# Fitting a nanobody to the RelE toxin

A phenylalanine sits on a strand of RelE, an addiction module toxin from Methanosarcina, in a patch where strands and helices bring greasy and polar side chains together. That patch was the target for a 125-residue nanobody. A script chose replacements round by round, applying each set to the best design so far, called the baseline. None of these binders was made or tested, so all structures and binding effects are predictions.

Target sequence: MTDAYDLIFSDAFISSVKRIQKKDKKLYDSIKHKASEIVNNPYRYKNLRYDMSGLSRVHIGHFVLSFSIDEDTKTVTFEDFEHHDNAY

Starting nanobody: QVQLVESGGGSVQAGGSLRLSCAASGKTDTIQTFGWFRQAPGKEREGVAALYVATGFTYYADSVKGRFTVSLDNAKNTVYLQMNSLKPEDTALYYCAAAKYSTNGLLDEAKVDYWGQGTQVTVSA

Modelled complex:
Amino acid sequence: MTDAYDLIFSDAFISSVKRIQKKDKKLYDSIKHKASEIVNNPYRYKNLRYDMSGLSRVHIGHFVLSFSIDEDTKTVTFEDFEHHDNAY
Amino acid sequence: QVQLVESGGGSVQAGGSLRLSCAASGKTDTIQTFGWFRQAPGKEREGVAALYVATGFTYYADSVKGRFTVSLDNAKNTVYLQMNSLKPEDTALYYCAAAKYSTNGLLDEAKVDYWGQGTQVTVSA
Repeated sequence: MTDAYDLIFSDAFISSVKRIQKKDKKLYDSIKHKASEIVNNPYRYKNLRYDMSGLSRVHIGHFVLSFSIDEDTKTVTFEDFEHHDNAY
Repeated sequence: QVQLVESGGGSVQAGGSLRLSCAASGKTDTIQTFGWFRQAPGKEREGVAALYVATGFTYYADSVKGRFTVSLDNAKNTVYLQMNSLKPEDTALYYCAAAKYSTNGLLDEAKVDYWGQGTQVTVSA
């Protein structure tokens, strides 16, 4: 059995996902799908570009999903999901 | 405390469908993840599906992907497992499970906080 990564959702991420779930089902489904891909293939995503905050980022349309992968604790933390203009 | 009560089990021929329900009561606001497990005769109990309450994200065992769907009705604190295209190998005692932790996939059986009593699903060839 492969080691499973623990999963942490920040309050900011949860709040954004809940708003989007109510307003845009297609975007919500895209977030859910991408989050599952990251968790199921964390090694593939651990080498994405770092910024100065140490977060990995992927784009979903005009939005940015920000997350970190801690290999020592085997933990993926989803930190934020926000519009590209507000990501920094 | 949380109580979990399953229902909806039964017998069906291969290719058929069943919908399991799991009503949660008690201090359900402490639950972060719901899951479904199953145990076939002579086998160890295995995780089948999980749902993270805060986001609605779902996870499935490879053997049931595309055929089973887990969902939650927050207003009723009831978790469902829609089982389509059933196969004889799906025959098992199905358990509802709940945990106070989040997960990156199916629940770890050792970390489940609350179990239901189980409901039997039998799929004949």

Residues are numbered sequentially along each chain, not by an antibody scheme.

## Round 1: A54L/T55S/T103L

In the binder's CDR2 loop, A54 rested on target I14, while T55 lay against target V17 and made a backbone hydrogen bond to Y28. In CDR3, T103 grazed target L7. The A54L/T55S/T103L variant probably bound less strongly, according to the prediction. It had no reliable pose, so the loss could not be traced to any contact.

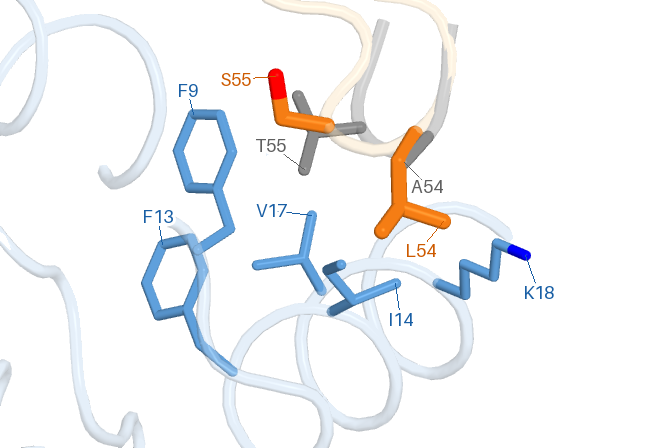
A54L/T55S overlaid on the baseline pose, with old side chains in gray, new ones in orange and target residues, including I14 and V17, in blue. Throughout, dashed lines are the polar contacts of just the one model drawn; the text follows the consensus of the predictions, so the two can differ.

## Round 2: T55S

T55S came alone this time, trimming the binder threonine beside target V17 and Y28. With this replacement, the binder was expected to bind worse. Its placement was uncertain, but serine keeps threonine's hydroxyl and lacks its methyl group, which suggests that the methyl helped with packing or loop shape.

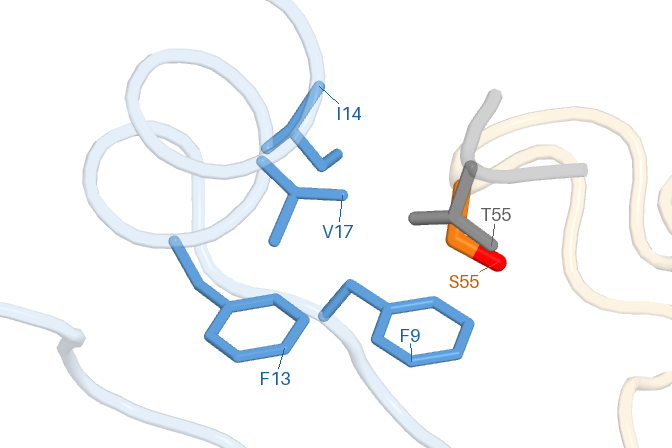
T55S beside target F9, F13, I14 and V17.

## Round 3: Y52F

Y52F removed the hydroxyl from a CDR2 tyrosine that only brushed target F9. The replacement was predicted to be affinity-neutral. The new phenylalanine settled against F9, so the hydroxyl seemed dispensable, but without a gain the baseline kept Y52.

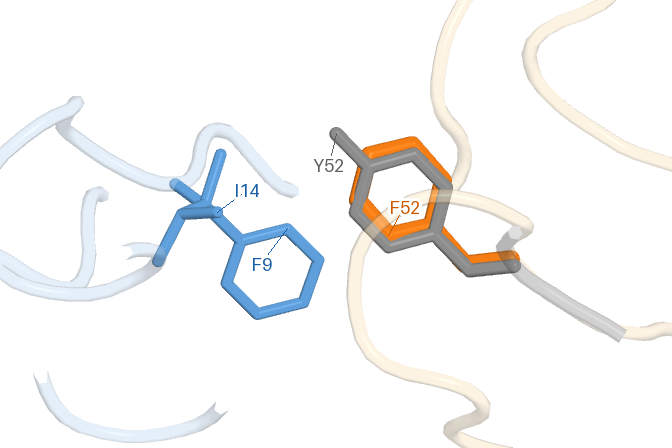
Y52F with target F9 and I14.

## Round 4: Y52L/T55R/N104L

Y52L/T55R/N104L altered both binder loops. Y52 had skimmed target F9, T55 had met V17 and Y28, and N104 had leaned on Y5, L7 and V39. Once these replacements were made, the modelled grip was looser than the baseline's. No dependable arrangement emerged. A long, charged arginine may have been a poor match for the greasy surface around V17, though it was not tried alone.

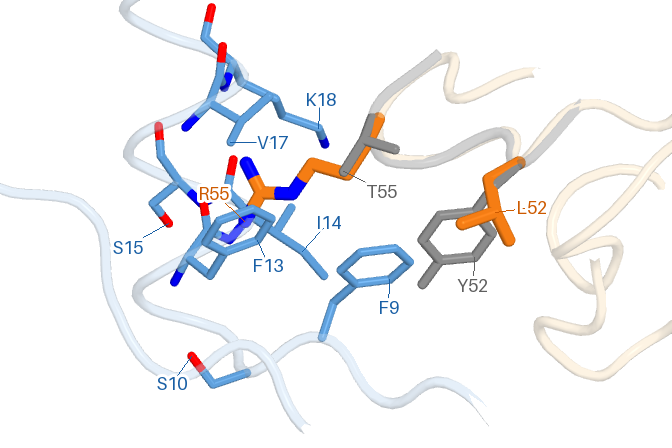
T55R and Y52L laid onto the baseline pose near target F9, I14 and V17.

## Round 5: Y52R/T103P/N104L

Binder Y52 and T103 lightly touched target F9 and L7, respectively, and N104 sat against Y5, L7 and V39. The binder bearing Y52R/T103P/N104L underperformed the baseline in predicted binding. Its contacts were unresolved, leaving a charge near F9 or a proline constraining CDR3 as possible causes.

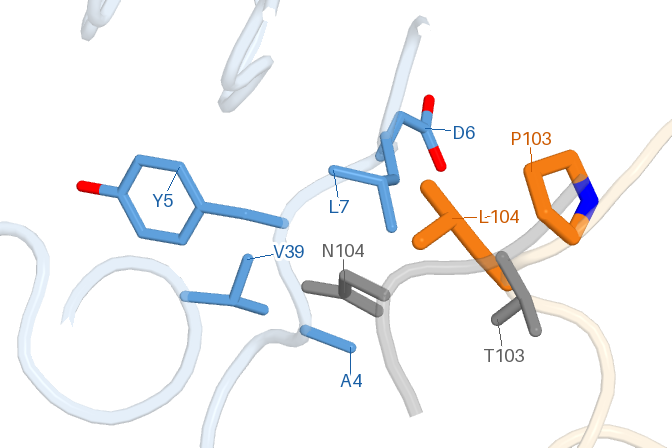
N104L and T103P superposed on the baseline pose beside target Y5, L7 and V39.

## Round 6: Y52H/F57Y/S102I

Binder F57, in CDR2, nestled among target F9, F13, I31, K32 and A35, while Y52 just reached F9 and S102, in CDR3, just reached L7. Upon Y52H/F57Y/S102I, the complex was predicted to form less readily. The variant could not be placed reliably. Tyrosine would bring a hydroxyl into a largely nonpolar pocket, a plausible cost, but either companion replacement could also have contributed.

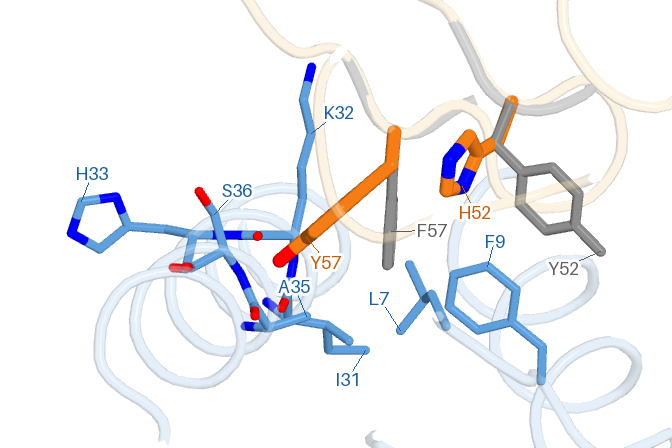
F57Y and Y52H overlaid on the baseline pose with target F9, I31, K32 and A35.

## Round 7: Y52N/Y59R/N104H

The binder's CDR2 tyrosines Y52 and Y59 made glancing contact with target F9 and L7, respectively, and N104 adjoined Y5, L7 and V39. The Y52N/Y59R/N104H variant was computed to bind less strongly. Its geometry remained unclear, although trading two aromatic rings for polar groups may have left less surface suited to this hydrophobic strand.

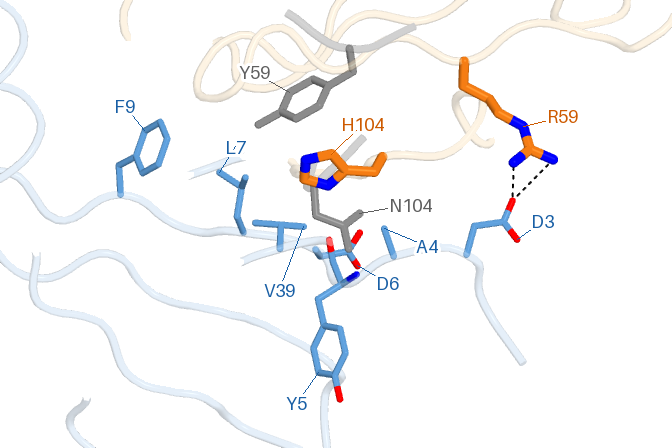
N104H and Y59R near target Y5, L7, F9 and V39.

## Round 8: Y52F/F57P/N104L

Y52F/F57P/N104L changed the binder's tyrosine bordering target F9, its ring in the pocket by F13 and I31, and its asparagine against Y5, L7 and V39. With all three in place, worse binding was expected. There was no trustworthy pose to inspect. Since Y52F alone had been neutral, suspicion fell on the other two, particularly a proline that would remove the ring and restrict the backbone.

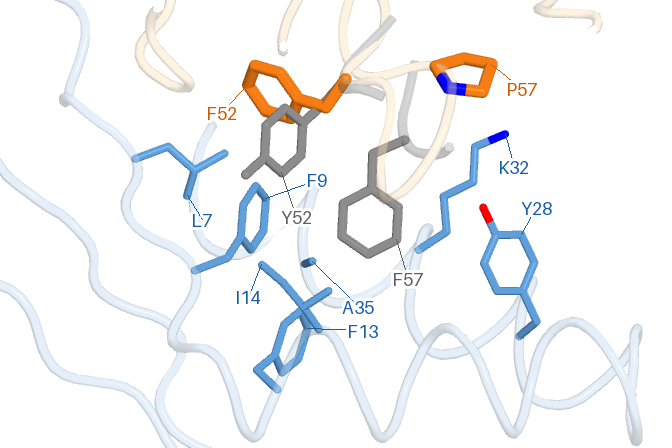
F57P and Y52F laid onto the baseline pose among target F9, F13, Y28 and A35.

## Round 9: F57M

F57M replaced only the binder ring surrounded by target F9, F13, I31, K32 and A35. The prediction marked it as affinity-reducing. Methionine's contacts could not be established. Because it is also hydrophobic, the result suggested that this pocket preferred a flat, rigid ring to a flexible chain.

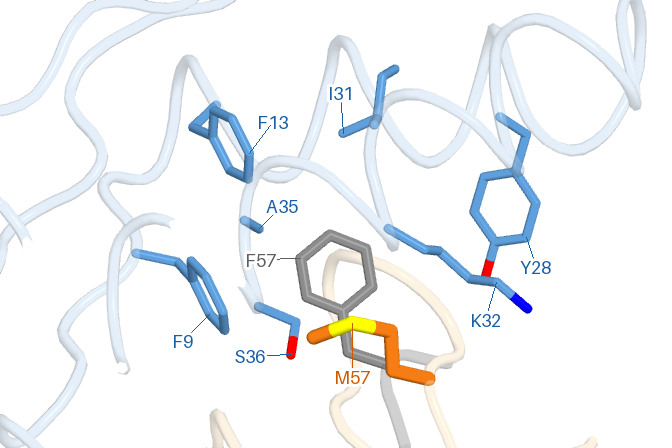
F57M among target F9, F13, I31, K32 and A35.

## Round 10: T55A/Y59R/S102H

Binder T55 contacted target V17 and Y28, while Y59 and S102 both skirted L7. Once T55A/Y59R/S102H was introduced, the binder was predicted to hold the target more loosely than the baseline did. No clear binding mode appeared. Shrinking T55 had already proved costly and might have been so again.

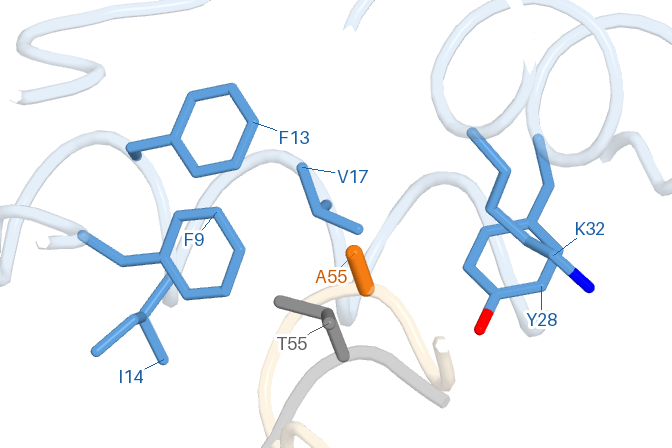
T55A with target F9, V17 and Y28.

## Round 11: Y52V/F57Y/T58F

Within CDR2, Y52 lay at the edge of target F9, F57 occupied its pocket, and T58 scarcely met target K32. The binder carrying Y52V/F57Y/T58F fell short of the baseline in computed binding. The structure was too uncertain to explain why, though F57Y had also featured in round 6. The starting design remained the baseline.

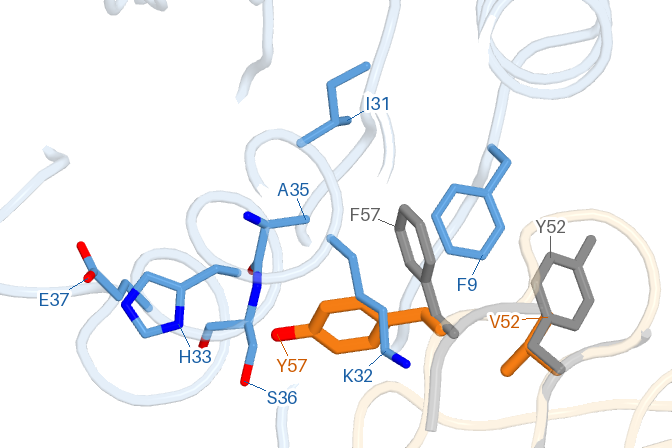
F57Y and Y52V superposed on the baseline pose near target F9, K32 and A35.

## Round 12: S102Y

S102Y enlarged the CDR3 serine that had only grazed target L7. Upon this replacement, the complex was predicted to form far more readily, and the variant became the baseline.

Y102 lay against target F9, apparently covering hydrophobic surface beyond serine's reach. CDR2 gained contacts too: binder G56 and T58 made backbone hydrogen bonds to target Y28 and K32, respectively, and Y59 leaned on K32. One replacement thus seemed to seat both loops better. Isoleucine and histidine had appeared here only alongside other replacements, which could have masked any benefit.

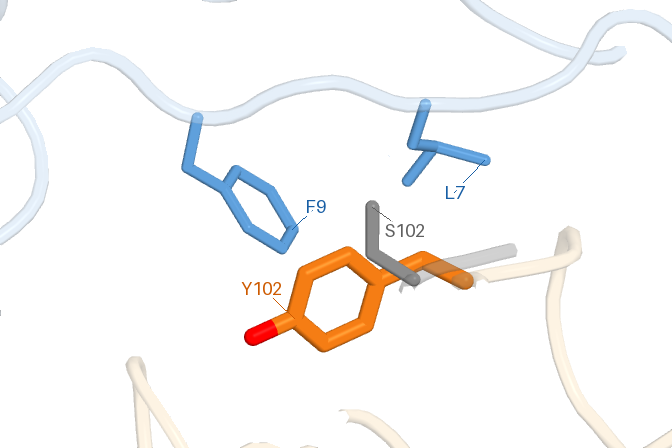
S102Y beside target L7 and F9.

## Round 13: Y52D

In this baseline, binder Y52 rested against target F9. The Y52D variant probably bound less strongly, going by the prediction, and was dropped. D52 still contacted F9, and binder Y102 even picked up target I8, so the contacts alone did not explain the decline. A likely cost was stripping water from a charged carboxylate where an aromatic ring had been.

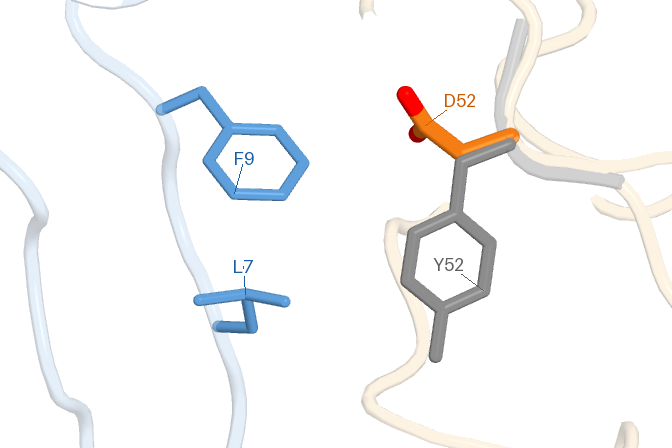
Y52D next to target L7 and F9.

## Round 14: Y102M/N104A/K111R

In the baseline's CDR3, Y102 covered target F9, N104 now hydrogen-bonded to S36 and N40 while touching V39, and K111 formed a salt bridge with D6. With Y102M/N104A/K111R, the binder was expected to bind far better, and all three replacements were carried forward.

M102 lay across target L7 and F9, and A104 fitted against Y5 and V39. They also formed backbone-to-backbone hydrogen bonds, M102 with L7 and A104 with Y5, while R111 kept the salt bridge. In CDR2, F57 gained contact with target A35, T58 traded its hydrogen bond to K32 for packing, and Y59 moved from K32 to S36. A flexible methionine and a small alanine may have let CDR3 draw alongside the target strand, but no single replacement could be credited.

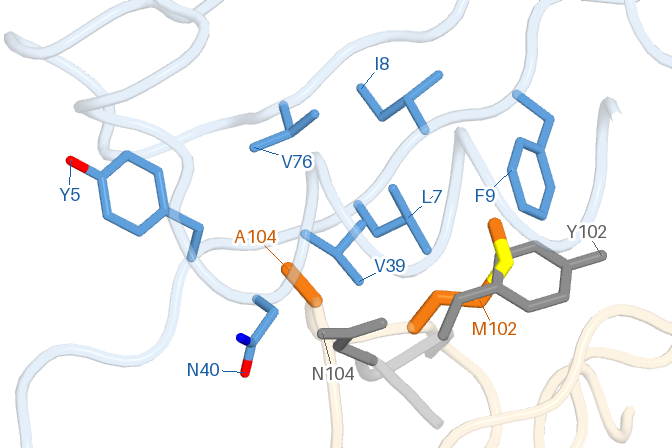
N104A and Y102M with target Y5, L7, F9 and V39.

## Round 15: A104T

A104T added a branched, polar side chain where binder alanine touched target Y5 and V39 and paired with Y5's backbone. It was predicted to be strongly affinity-reducing, so A104 stayed.

T104 hydrogen-bonded to target S36 and touched S36 and V39, but lost the pairing with Y5. Binder F57 also lost target F13 and A35. New hydrogen bonds from binder T103 to target Y5 and from F57 to Y28 evidently did not compensate. The extra bulk may have shifted the binder enough to disturb both loops.

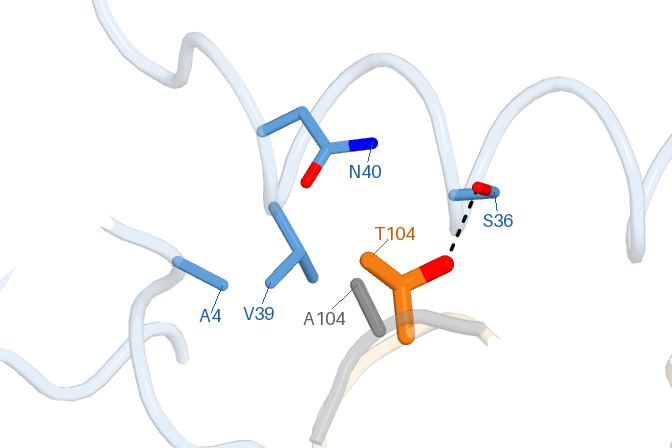
A104T near target S36, V39 and N40, with the old binder laid onto the new pose.

## Round 16: Y52W/T55R/G105S

Binder Y52 now sat on target L7 and F9, T55 touched F9 and kept its backbone hydrogen bond to Y28, and G105, in CDR3, brushed V39. Once Y52W/T55R/G105S was made, the predicted grip was far looser than the baseline's. No convincing pose was found. All three replacements added bulk, so crowding was one possible cause.

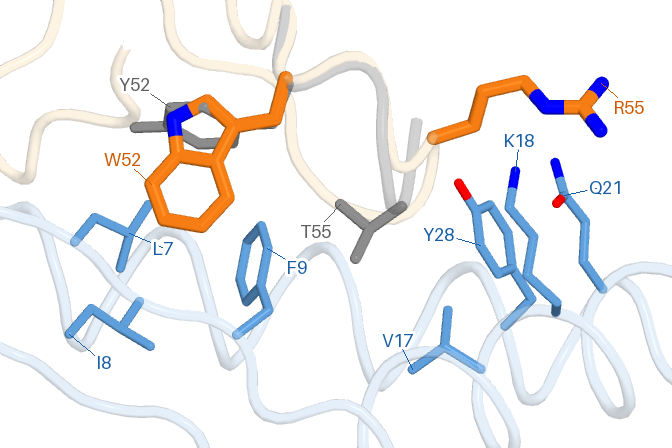
T55R and Y52W overlaid on the baseline pose beside target L7, F9, V17 and Y28.

## What this target wants from a binder

The best design came from round 14. It differed from the start by S102M/N104A/K111R and was predicted to bind far better, with a confidently modelled interface.

Final nanobody: QVQLVESGGGSVQAGGSLRLSCAASGKTDTIQTFGWFRQAPGKEREGVAALYVATGFTYYADSVKGRFTVSLDNAKNTVYLQMNSLKPEDTALYYCAAAKYMTAGLLDEARVDYWGQGTQVTVSA

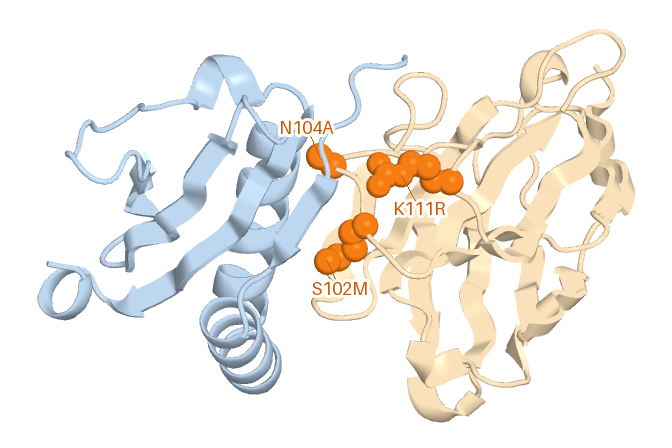
The whole final complex, with the target in pale blue, the binder in pale orange and side chains that differ from the start as orange spheres.

The predictions favored hydrophobic cover around target F9. In the binder's CDR2, that meant phenylalanine at 57 in the pocket between F9 and the helices, tyrosine or phenylalanine at 52, and threonine at 55. Binder A54, T58 and Y59 extended the interface onto target I14, K32 and the surface from S36 to N40.

In CDR3, they favored a side chain at 102 large enough to reach F9. The best combination had methionine there and alanine at 104, both paired with the target strand's backbone, plus a positive charge at 111 facing target D6.

They disfavored methionine at binder position 57, serine at 55, aspartate at 52 and, most sharply, threonine at 104, where added bulk appeared to cost more than new hydrogen bonds repaid.